# Designing a minibinder for a HEPN domain-containing protein

The target is a HEPN domain-containing protein from Flavobacteriales.

Target sequence: METEAIKYFVNAAQKLDQANKELFKPEEDIVTYLVCKNSQYAIENYLKGYLLRKGIEPNEHQTIDGLYEQCKIINKDFEKVDLSEFNCKSSLDLDSKYCNNVSKVNKCFDAADSLDTFLRQQKII

Starting binder: NKEVEEFVDEMVEEMAEHMRANGGRVDLEALIRLSKKLAKKMKKLGVSPKEAKEYLKEFREKAQLAYGEIKKEVRKKERNN

This is the structural model for those sequences.
């Protein structure tokens, strides 16, 4: 049953939506770390949902980079999703203050949004 | 205030054009720049700070809606570059 994969995709889409809503707040109201935290969560859940749909149980200790490499092994087209500029690549980065400026926040959201777009264009979600 | 509403719509369209030129991606620096342009216009027109805050919120909400429509277009035209 696809229940667990669907849960990951729904969670990811909800977090992406939360990041988007935060991003469009007036500059003085934006909680920058929430944009990056929600973007990272979306990326992690999209990748985990994909792996589950392909019959691969995600390791609970995997980084975004590890999940991304696994997805690329299964589907070479994942190379089209550029996560190289994503500034918050691990849970430690989510707690760091370096996700506190406009440029980094924008790149975090762009990475998550590009993954969502890719998955929808591939008809995976 | 009709003049302010028309300028809000102009700023939303300018942001939408920017997002289309940017592959459908949000440019937060552009969003902030246009917000400041709107704020300056409202100050010149004598809009109260409280009313100005509401118009700035309206701009952001309309820009977010424009983003949503543009994202749908990008999804349909994946190789339109």
């Amino acid at each position: 049953m696809e229940t667990e994969a669907i849960k990951y995709f729904v969670n990811a889409a909800q977090k992406l939506d939360q990041a988007n809503k935060e991003l469009f707040k007036p500059e003085e109201d934006i909680v920058t770390y929430l944009v990056c935290k929600n973007s990272q969560y979306a990326i992690e859940n999209y990748l985990k949902g994909y792996l589950l749909r392909k019959g691969i149980e995600p390791n609970e200790h995997q980084t975004i980079d590890g999940l991304y490499e696994q997805c690329k092994i299964i589907n070479k087209d994942f190379e089209k999703v550029d996560l190289s500029e994503f500034n918050c690549k691990s849970s430690l980065d989510l707690d760091s203050k370096y996700c506190n400026n406009v440029s980094k926040v924008n790149k975090c959201f762009d990475a998550a949004d590009s993954l969502d777009t890719f998955l929808r264009q591939q008809k995976i979600i | 205030n009709k003049e302010v509403e028309e300028f809000v719509d102009e700023m939303v369209e300018e942001m939408a054009e920017h997002m289309r030129a940017n592959g459908g991606r949000v440019d937060l620096e552009a969003l902030i720049r246009l917000s400041k342009k709107l704020a300056k216009k409202m100050k010149k027109l004598g809009v109260s700070p409280k009313e100005a805050k509401e118009y700035l919120k309206e701009f952001r909400e309309k820009a977010q809606l424009a983003y949503g429509e543009i994202k749908k277009e990008v999804r349909k035209k994946e190789r339109n570059n």

All the structures and outcomes here are computed predictions, and none has been checked by experiment.

## 1. R25K+I32L

The binder's loop residue R25 grazes target D110, while I32, in helix 2, rests against target E27. How does R25K+I32L compare with its parent, the starting binder, in predicted affinity?

It falls short. K25 brushes target D110 and S114, and L32 still rests on target E27. Such similar contacts do not explain the loss.

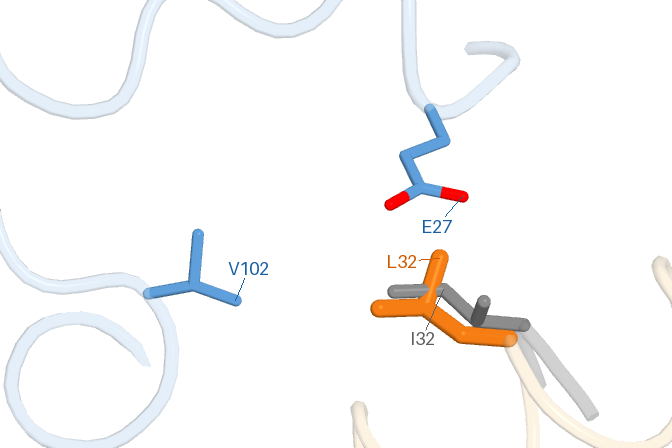
Binder mutation I32L beside target E27 and V102, with the old side chain gray, the new one orange and the target's residues blue. The close-ups each come from a single predicted structure, whose polar contacts are dashed; the description keeps to bonds found in a majority of the models.

## 2. L28M+K71L

Binder L28 nestles among target L23, I30 and V102, with a backbone hydrogen bond to N106. In helix 3, binder K71 forms salt bridges with target D113 and D116. In what direction, if any, does L28M+K71L move predicted binding?

Sharply downward, and the binder can no longer be placed reliably. Leucine cannot form salt bridges, and methionine may fit the hydrophobic patch less well, so either mutation could be responsible.

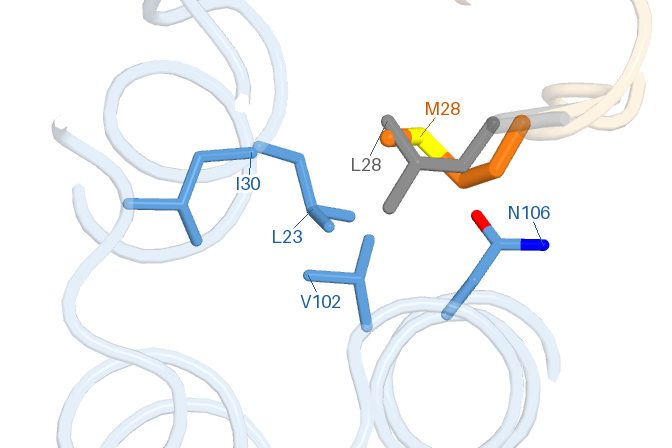
Binder mutation L28M with target L23, I30, V102 and N106.

## 3. R25N

Recall that binder R25 only just reaches target D110. Is predicted binding gained or reduced with R25N?

Reduced, although N25 makes fuller contact with target D110. A positive charge near this acidic residue may be worth more than close packing.

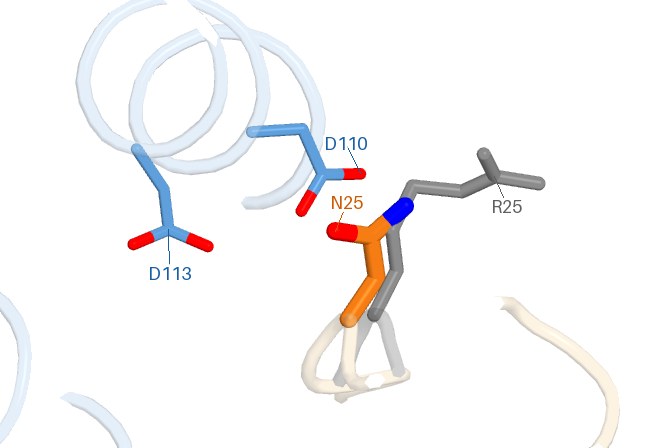
Binder mutation R25N with target D110 and D113.

## 4. K71S

Return to binder K71 and its salt bridges with target D113 and D116. How does K71S measure up to the parent in computed affinity?

It falls far short, with no dependable binding geometry. Serine is short and neutral, which suggests that lysine's reach and charge help anchor helix 3.

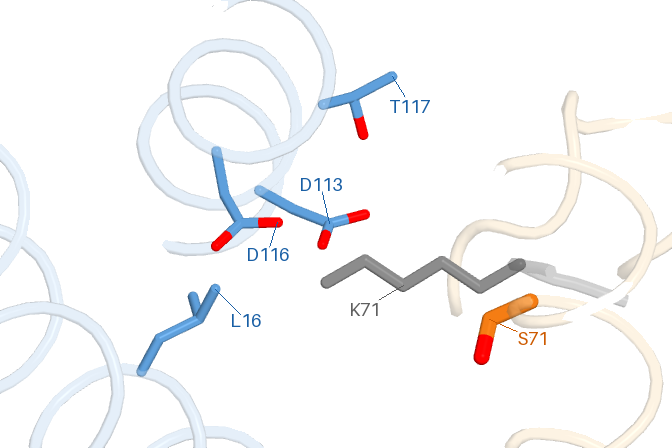
Binder mutation K71S with target L16, D113, D116 and T117.

## 5. L28D+I32D

Binder L28 lies against target L23, I30 and V102, and binder I32 against target E27. Which way, if at all, does L28D+I32D shift modelled binding?

Far downward, leaving the arrangement of the complex uncertain. Burying a charge among hydrophobic groups is probably costly, as is placing an acid beside target E27, though this design cannot separate the two effects.

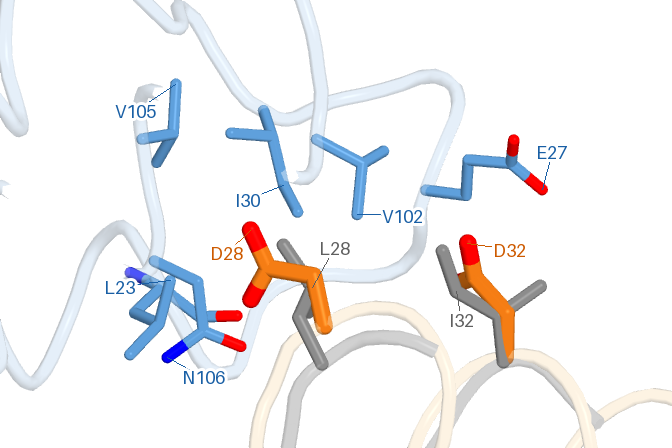
Binder mutations L28D+I32D, overlaid on the parent's pose, with target L23, E27, I30, V102, V105 and N106.

## 6. R25E+R75M

Binder R25 skims target D110. Binder R75 forms a salt bridge with target D116 and leans on the like-charged target R120. Does R25E+R75M strengthen or weaken predicted binding?

It weakens it greatly, and no trustworthy complex emerges. E25 may repel target D110, while M75 cannot keep the salt bridge. Both take positive charge away from an acidic surface.

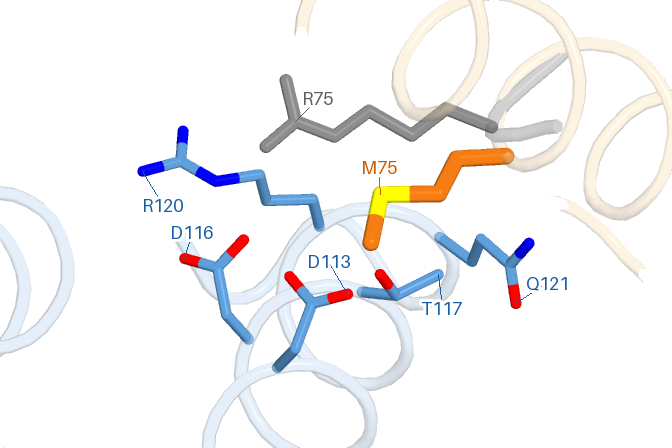
Binder mutation R75M, overlaid on the parent's pose, with target D113, D116, T117, R120 and Q121.

## 7. E29L+R60K

Binder E29 lightly touches target V102 and N106, and binder R60, in helix 3, lies along the target loop at K25 and P26. Where does E29L+R60K stand against the parent in expected affinity?

Far below it. The binder's position is too uncertain for contacts to reveal which mutation does the harm.

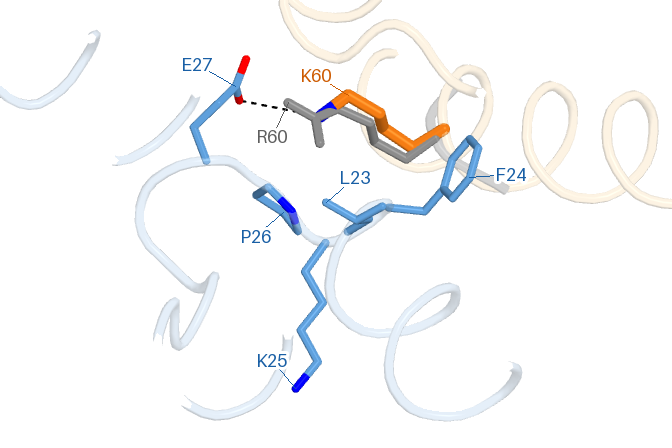
Binder mutation R60K with target L23, F24, K25, P26 and E27.

## 8. R60L

Stay with binder R60, next to target K25 and P26. In what direction, if any, does R60L move predicted binding?

Sharply upward, and this design becomes the parent. L60 keeps both contacts and adds target F24. Binder L56 now meets target P26, although binder V26 loses target L23. Leucine probably suits the nonpolar rings of this target loop, and it removes a positive charge beside target K25.

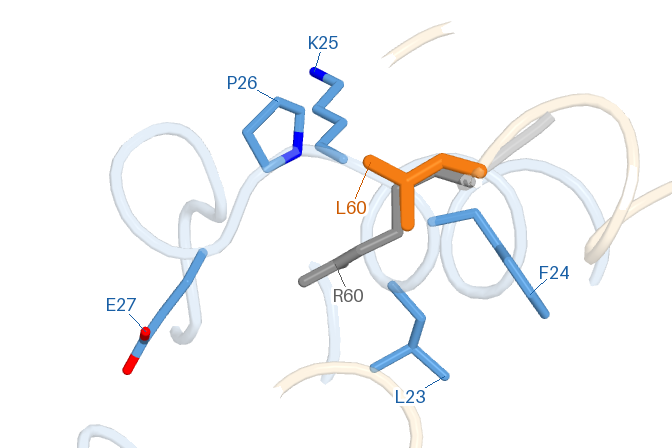
Binder mutation R60L with target L23, F24, K25, P26 and E27.

## 9. R25Q+R79K

In the new parent, R25 grazes target D110, and R79, near the end of helix 3, touches and hydrogen-bonds to target Q121. Is computed binding gained or reduced with R25Q+R79K?

Greatly reduced, with no clear docking arrangement. Glutamine removes the charge near target D110, and lysine may not reproduce arginine's hydrogen bonding. Either could contribute.

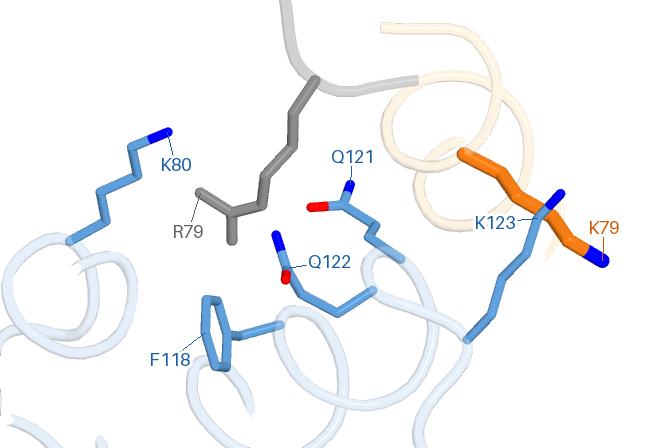
Binder mutation R79K, overlaid on the parent's pose, with target K80, F118, Q121, Q122 and K123.

## 10. Q64R+E78L

Binder Q64 hydrogen-bonds to target N20 and rests on F24, while binder E78 has no lasting contact with the target. How does Q64R+E78L compare with the parent in predicted affinity?

It outperforms the parent, and both mutations are carried forward with R60L. R64 keeps the old contacts, adds a salt bridge with target D17 and lies against target K21. L78 reaches target Q121, and binder K57 gains target P26. In exchange, binder Y67 loses target F109 and D113, and binder V74 loses its backbone hydrogen bond to target Q121. The benefit could come from the new charge pair, the added packing or both.

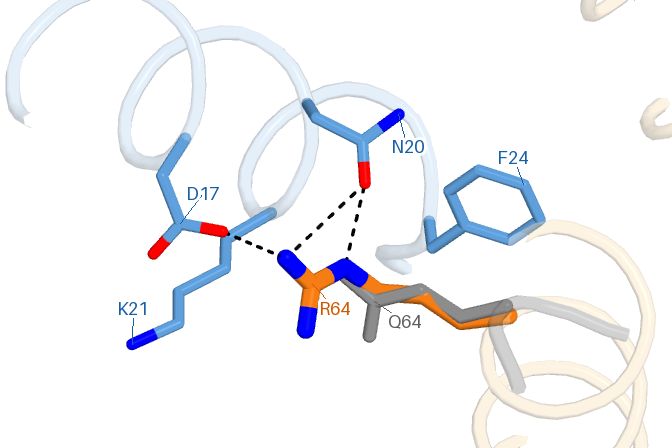
Binder mutation Q64R with target D17, N20, K21 and F24.

## 11. L60Q

Binder L60 covers target F24, K25 and P26. Which way, if at all, does L60Q take modelled binding?

Steeply downward. Q60 touches the same residues, but binder K53 loses its contact with target P26 and its salt bridges with target E28 and D29. A polar amide seems a poor substitute for leucine against this loop, and may unsettle its neighbours.

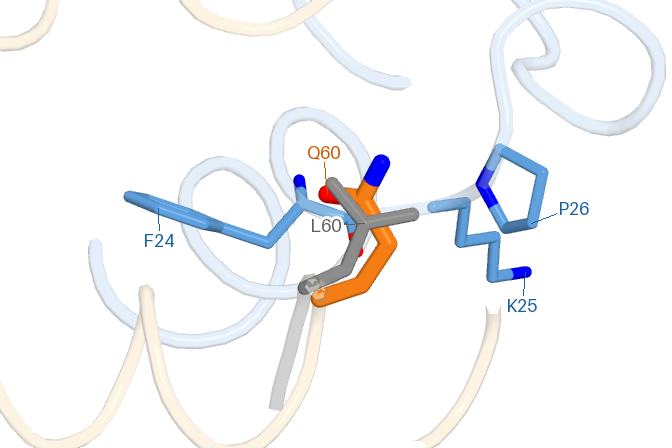
Binder mutation L60Q with target F24, K25 and P26.

## 12. R25K

Binder R25 still sits at the edge of target D110. Is predicted binding gained or reduced with R25K alone?

Neither; it is about the same, and the parent keeps its arginine. K25 makes the same faint contact, consistent with charge being what matters here. This also points to I32L as the problem in the first design, although the parent has since changed.

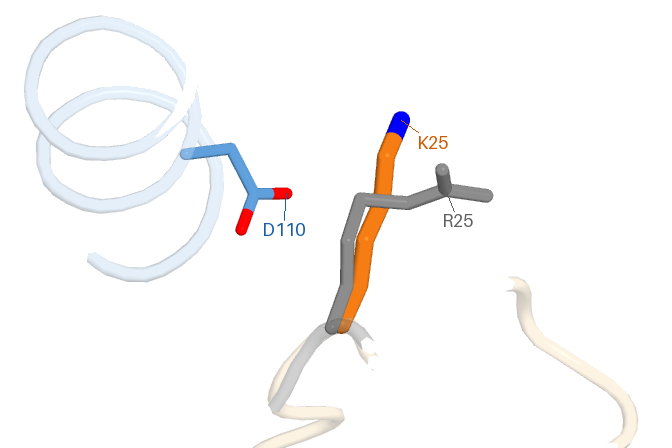
Binder mutation R25K with target D110.

## 13. E29I+Y67T

Binder E29 brushes target V102 and N106, and binder Y67 lies against target N20 and F24. How does E29I+Y67T fare against the parent in computed affinity?

It falls short. I29 remains peripheral, while T67 keeps only target F24. Binder R64 also loses its salt bridge with target D17 and its hydrogen bond to N20. The tyrosine ring may help position that arginine, but E29I could share the blame.

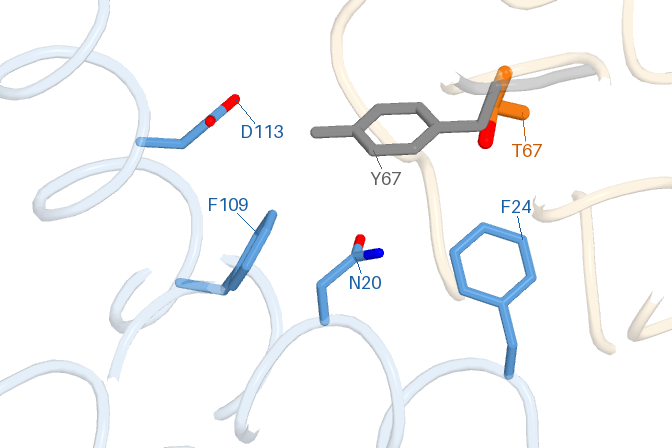
Binder mutation Y67T with target N20, F24, F109 and D113.

## 14. L60K

Consider binder L60 again, on target F24, K25 and P26. In what direction, if any, does L60K move expected binding?

Far downward. K60 keeps target F24, hydrogen-bonds to the backbone of target K25 and forms a salt bridge with target E27, which also gains a hydrogen bond from binder S35. However, binder K53 and L56 both lose target P26, and K53 loses its bridge to target D29. The new polar bonds apparently cannot repay the lost hydrophobic packing.

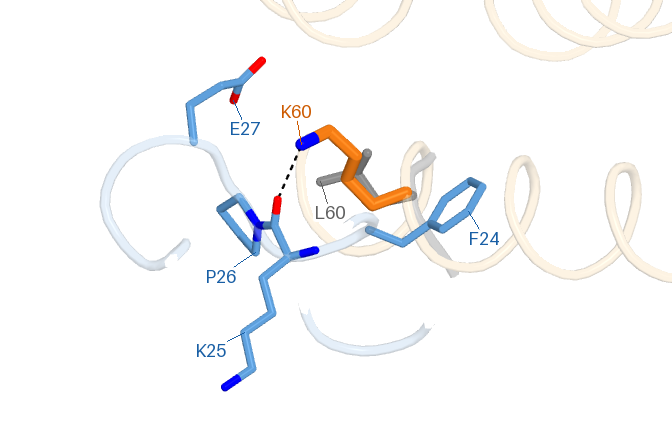
Binder mutation L60K with target F24, K25, P26 and E27.

## 15. D27P+R75Y

The binder's loop residue D27 grazes target N106, while binder R75 pairs with target D116 and leans on R120. Does predicted binding rise or fall with D27P+R75Y?

It falls. P27 still grazes target N106, and Y75 stays against target R120 but offers target D116 a hydrogen bond in place of the salt bridge. Binder K53 also slips off target P26. The missing charge or a stiffer loop could account for the decline.

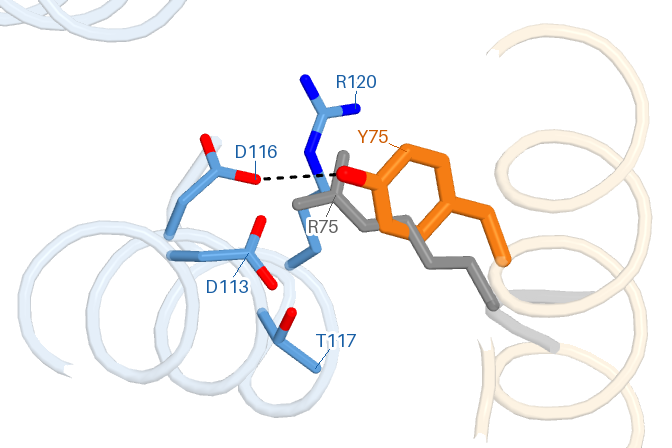
Binder mutation R75Y with target D113, D116, T117 and R120.

## 16. Y67H

Binder Y67 sets its ring against target N20 and F24. How does Y67H compare with the parent in modelled affinity?

It matches the parent closely and is not carried forward. H67 gives up target F24, but hydrogen-bonds to target N20 and D113 and touches F109. The salt bridge with target D116 passes from binder R75 to K71, and binder R64 and K71 settle against target N20 and D113, respectively. These exchanges seem to cancel out.

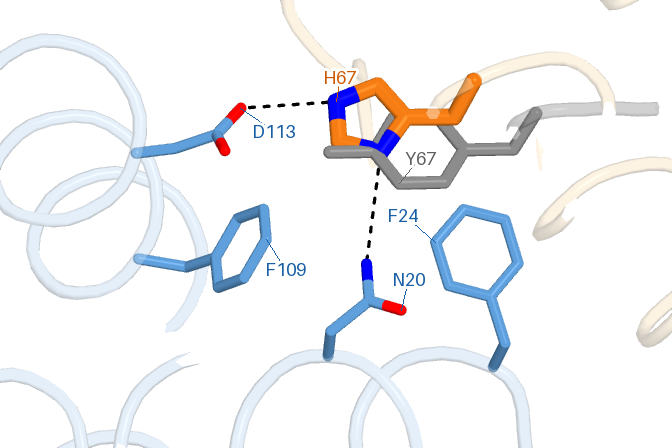
Binder mutation Y67H with target N20, F24, F109 and D113.

## 17. R25E+L31I

Binder R25 skims target D110, and binder L31, in helix 2, presses on target F24. Which way, if at all, does R25E+L31I shift predicted binding?

Sharply downward, with no reliable placement of the binder. Both designs containing R25E fare badly, which fits repulsion from target D110. Neither isolates it, however, and isoleucine's different branching may disturb the fit against target F24.

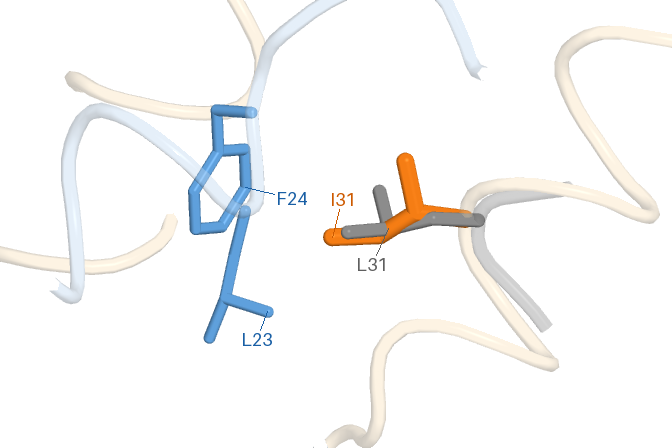
Binder mutation L31I, overlaid on the parent's pose, with target L23 and F24.

## 18. I32A+L60K

Binder I32 contacts target E27 and V102, and binder L60 covers target F24, K25 and P26. Is computed binding gained or reduced with I32A+L60K?

Greatly reduced, and the geometry of the complex is unresolved. L60K alone is already very damaging, so we cannot tell what shortening binder I32 costs.

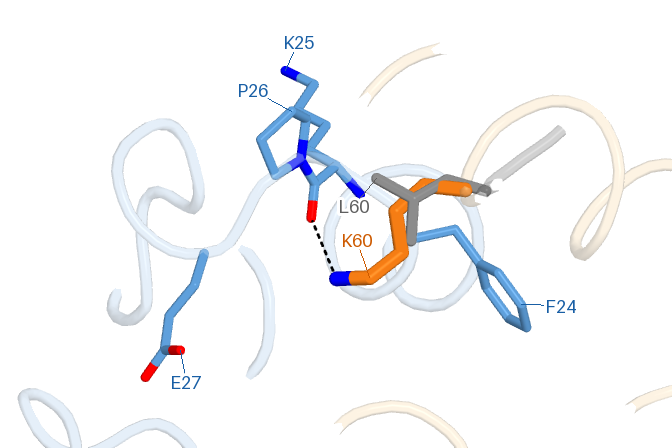
Binder mutation L60K with target F24, K25, P26 and E27.

## What does this target want from a binder?

The best design carries R60L+Q64R+E78L. It is predicted to bind far better than the starting binder, and its interface is modelled with confidence.

Final binder: NKEVEEFVDEMVEEMAEHMRANGGRVDLEALIRLSKKLAKKMKKLGVSPKEAKEYLKEFLEKARLAYGEIKKEVRKKLRNN

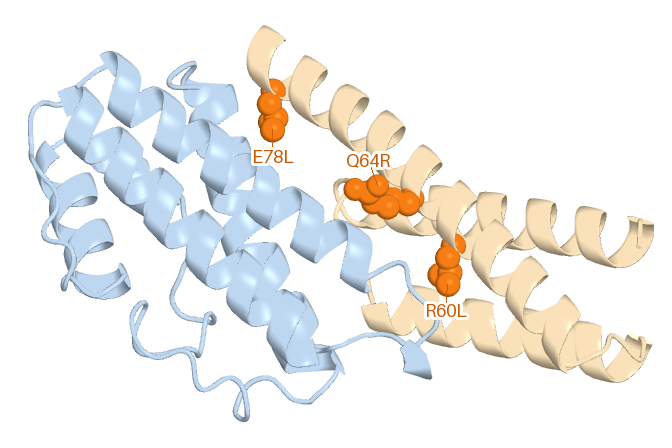
The whole final complex, with the target pale blue, the binder pale orange and the side chains of R60L+Q64R+E78L as orange spheres.

Above all, the predictions favor hydrophobic cover for the target loop from F24 to P26. Leucine at binder position 60 does far better than arginine, glutamine or lysine. Binder V26, L31 and A63 help surround target F24, and binder L56 meets target P26. Nearby, binder L28 sits among target L23, V102 and V105, binder I32 touches target E27 and V102, and backbone hydrogen bonds tie binder V26 and L28 to target N106.

Around this core, the predictions favor long, positive side chains facing the target's acids. The evidence is clearest for binder K71 at target D113, and for arginine or lysine at binder position 25 near target D110. Binder R75 likewise pairs with target D116, and binder K53 with target E28 and D29. Binder R64, at target D17, and binder L78, at target Q121, are supported only as a pair. Binder position 67 accepts either tyrosine or histidine.

The predictions argue against polar or charged residues at binder position 60, against losing the positive charge at 25 or 71, and against placing acids at 28 and 32 together. They also caution against trading hydrophobic packing on the target loop for extra polar bonds.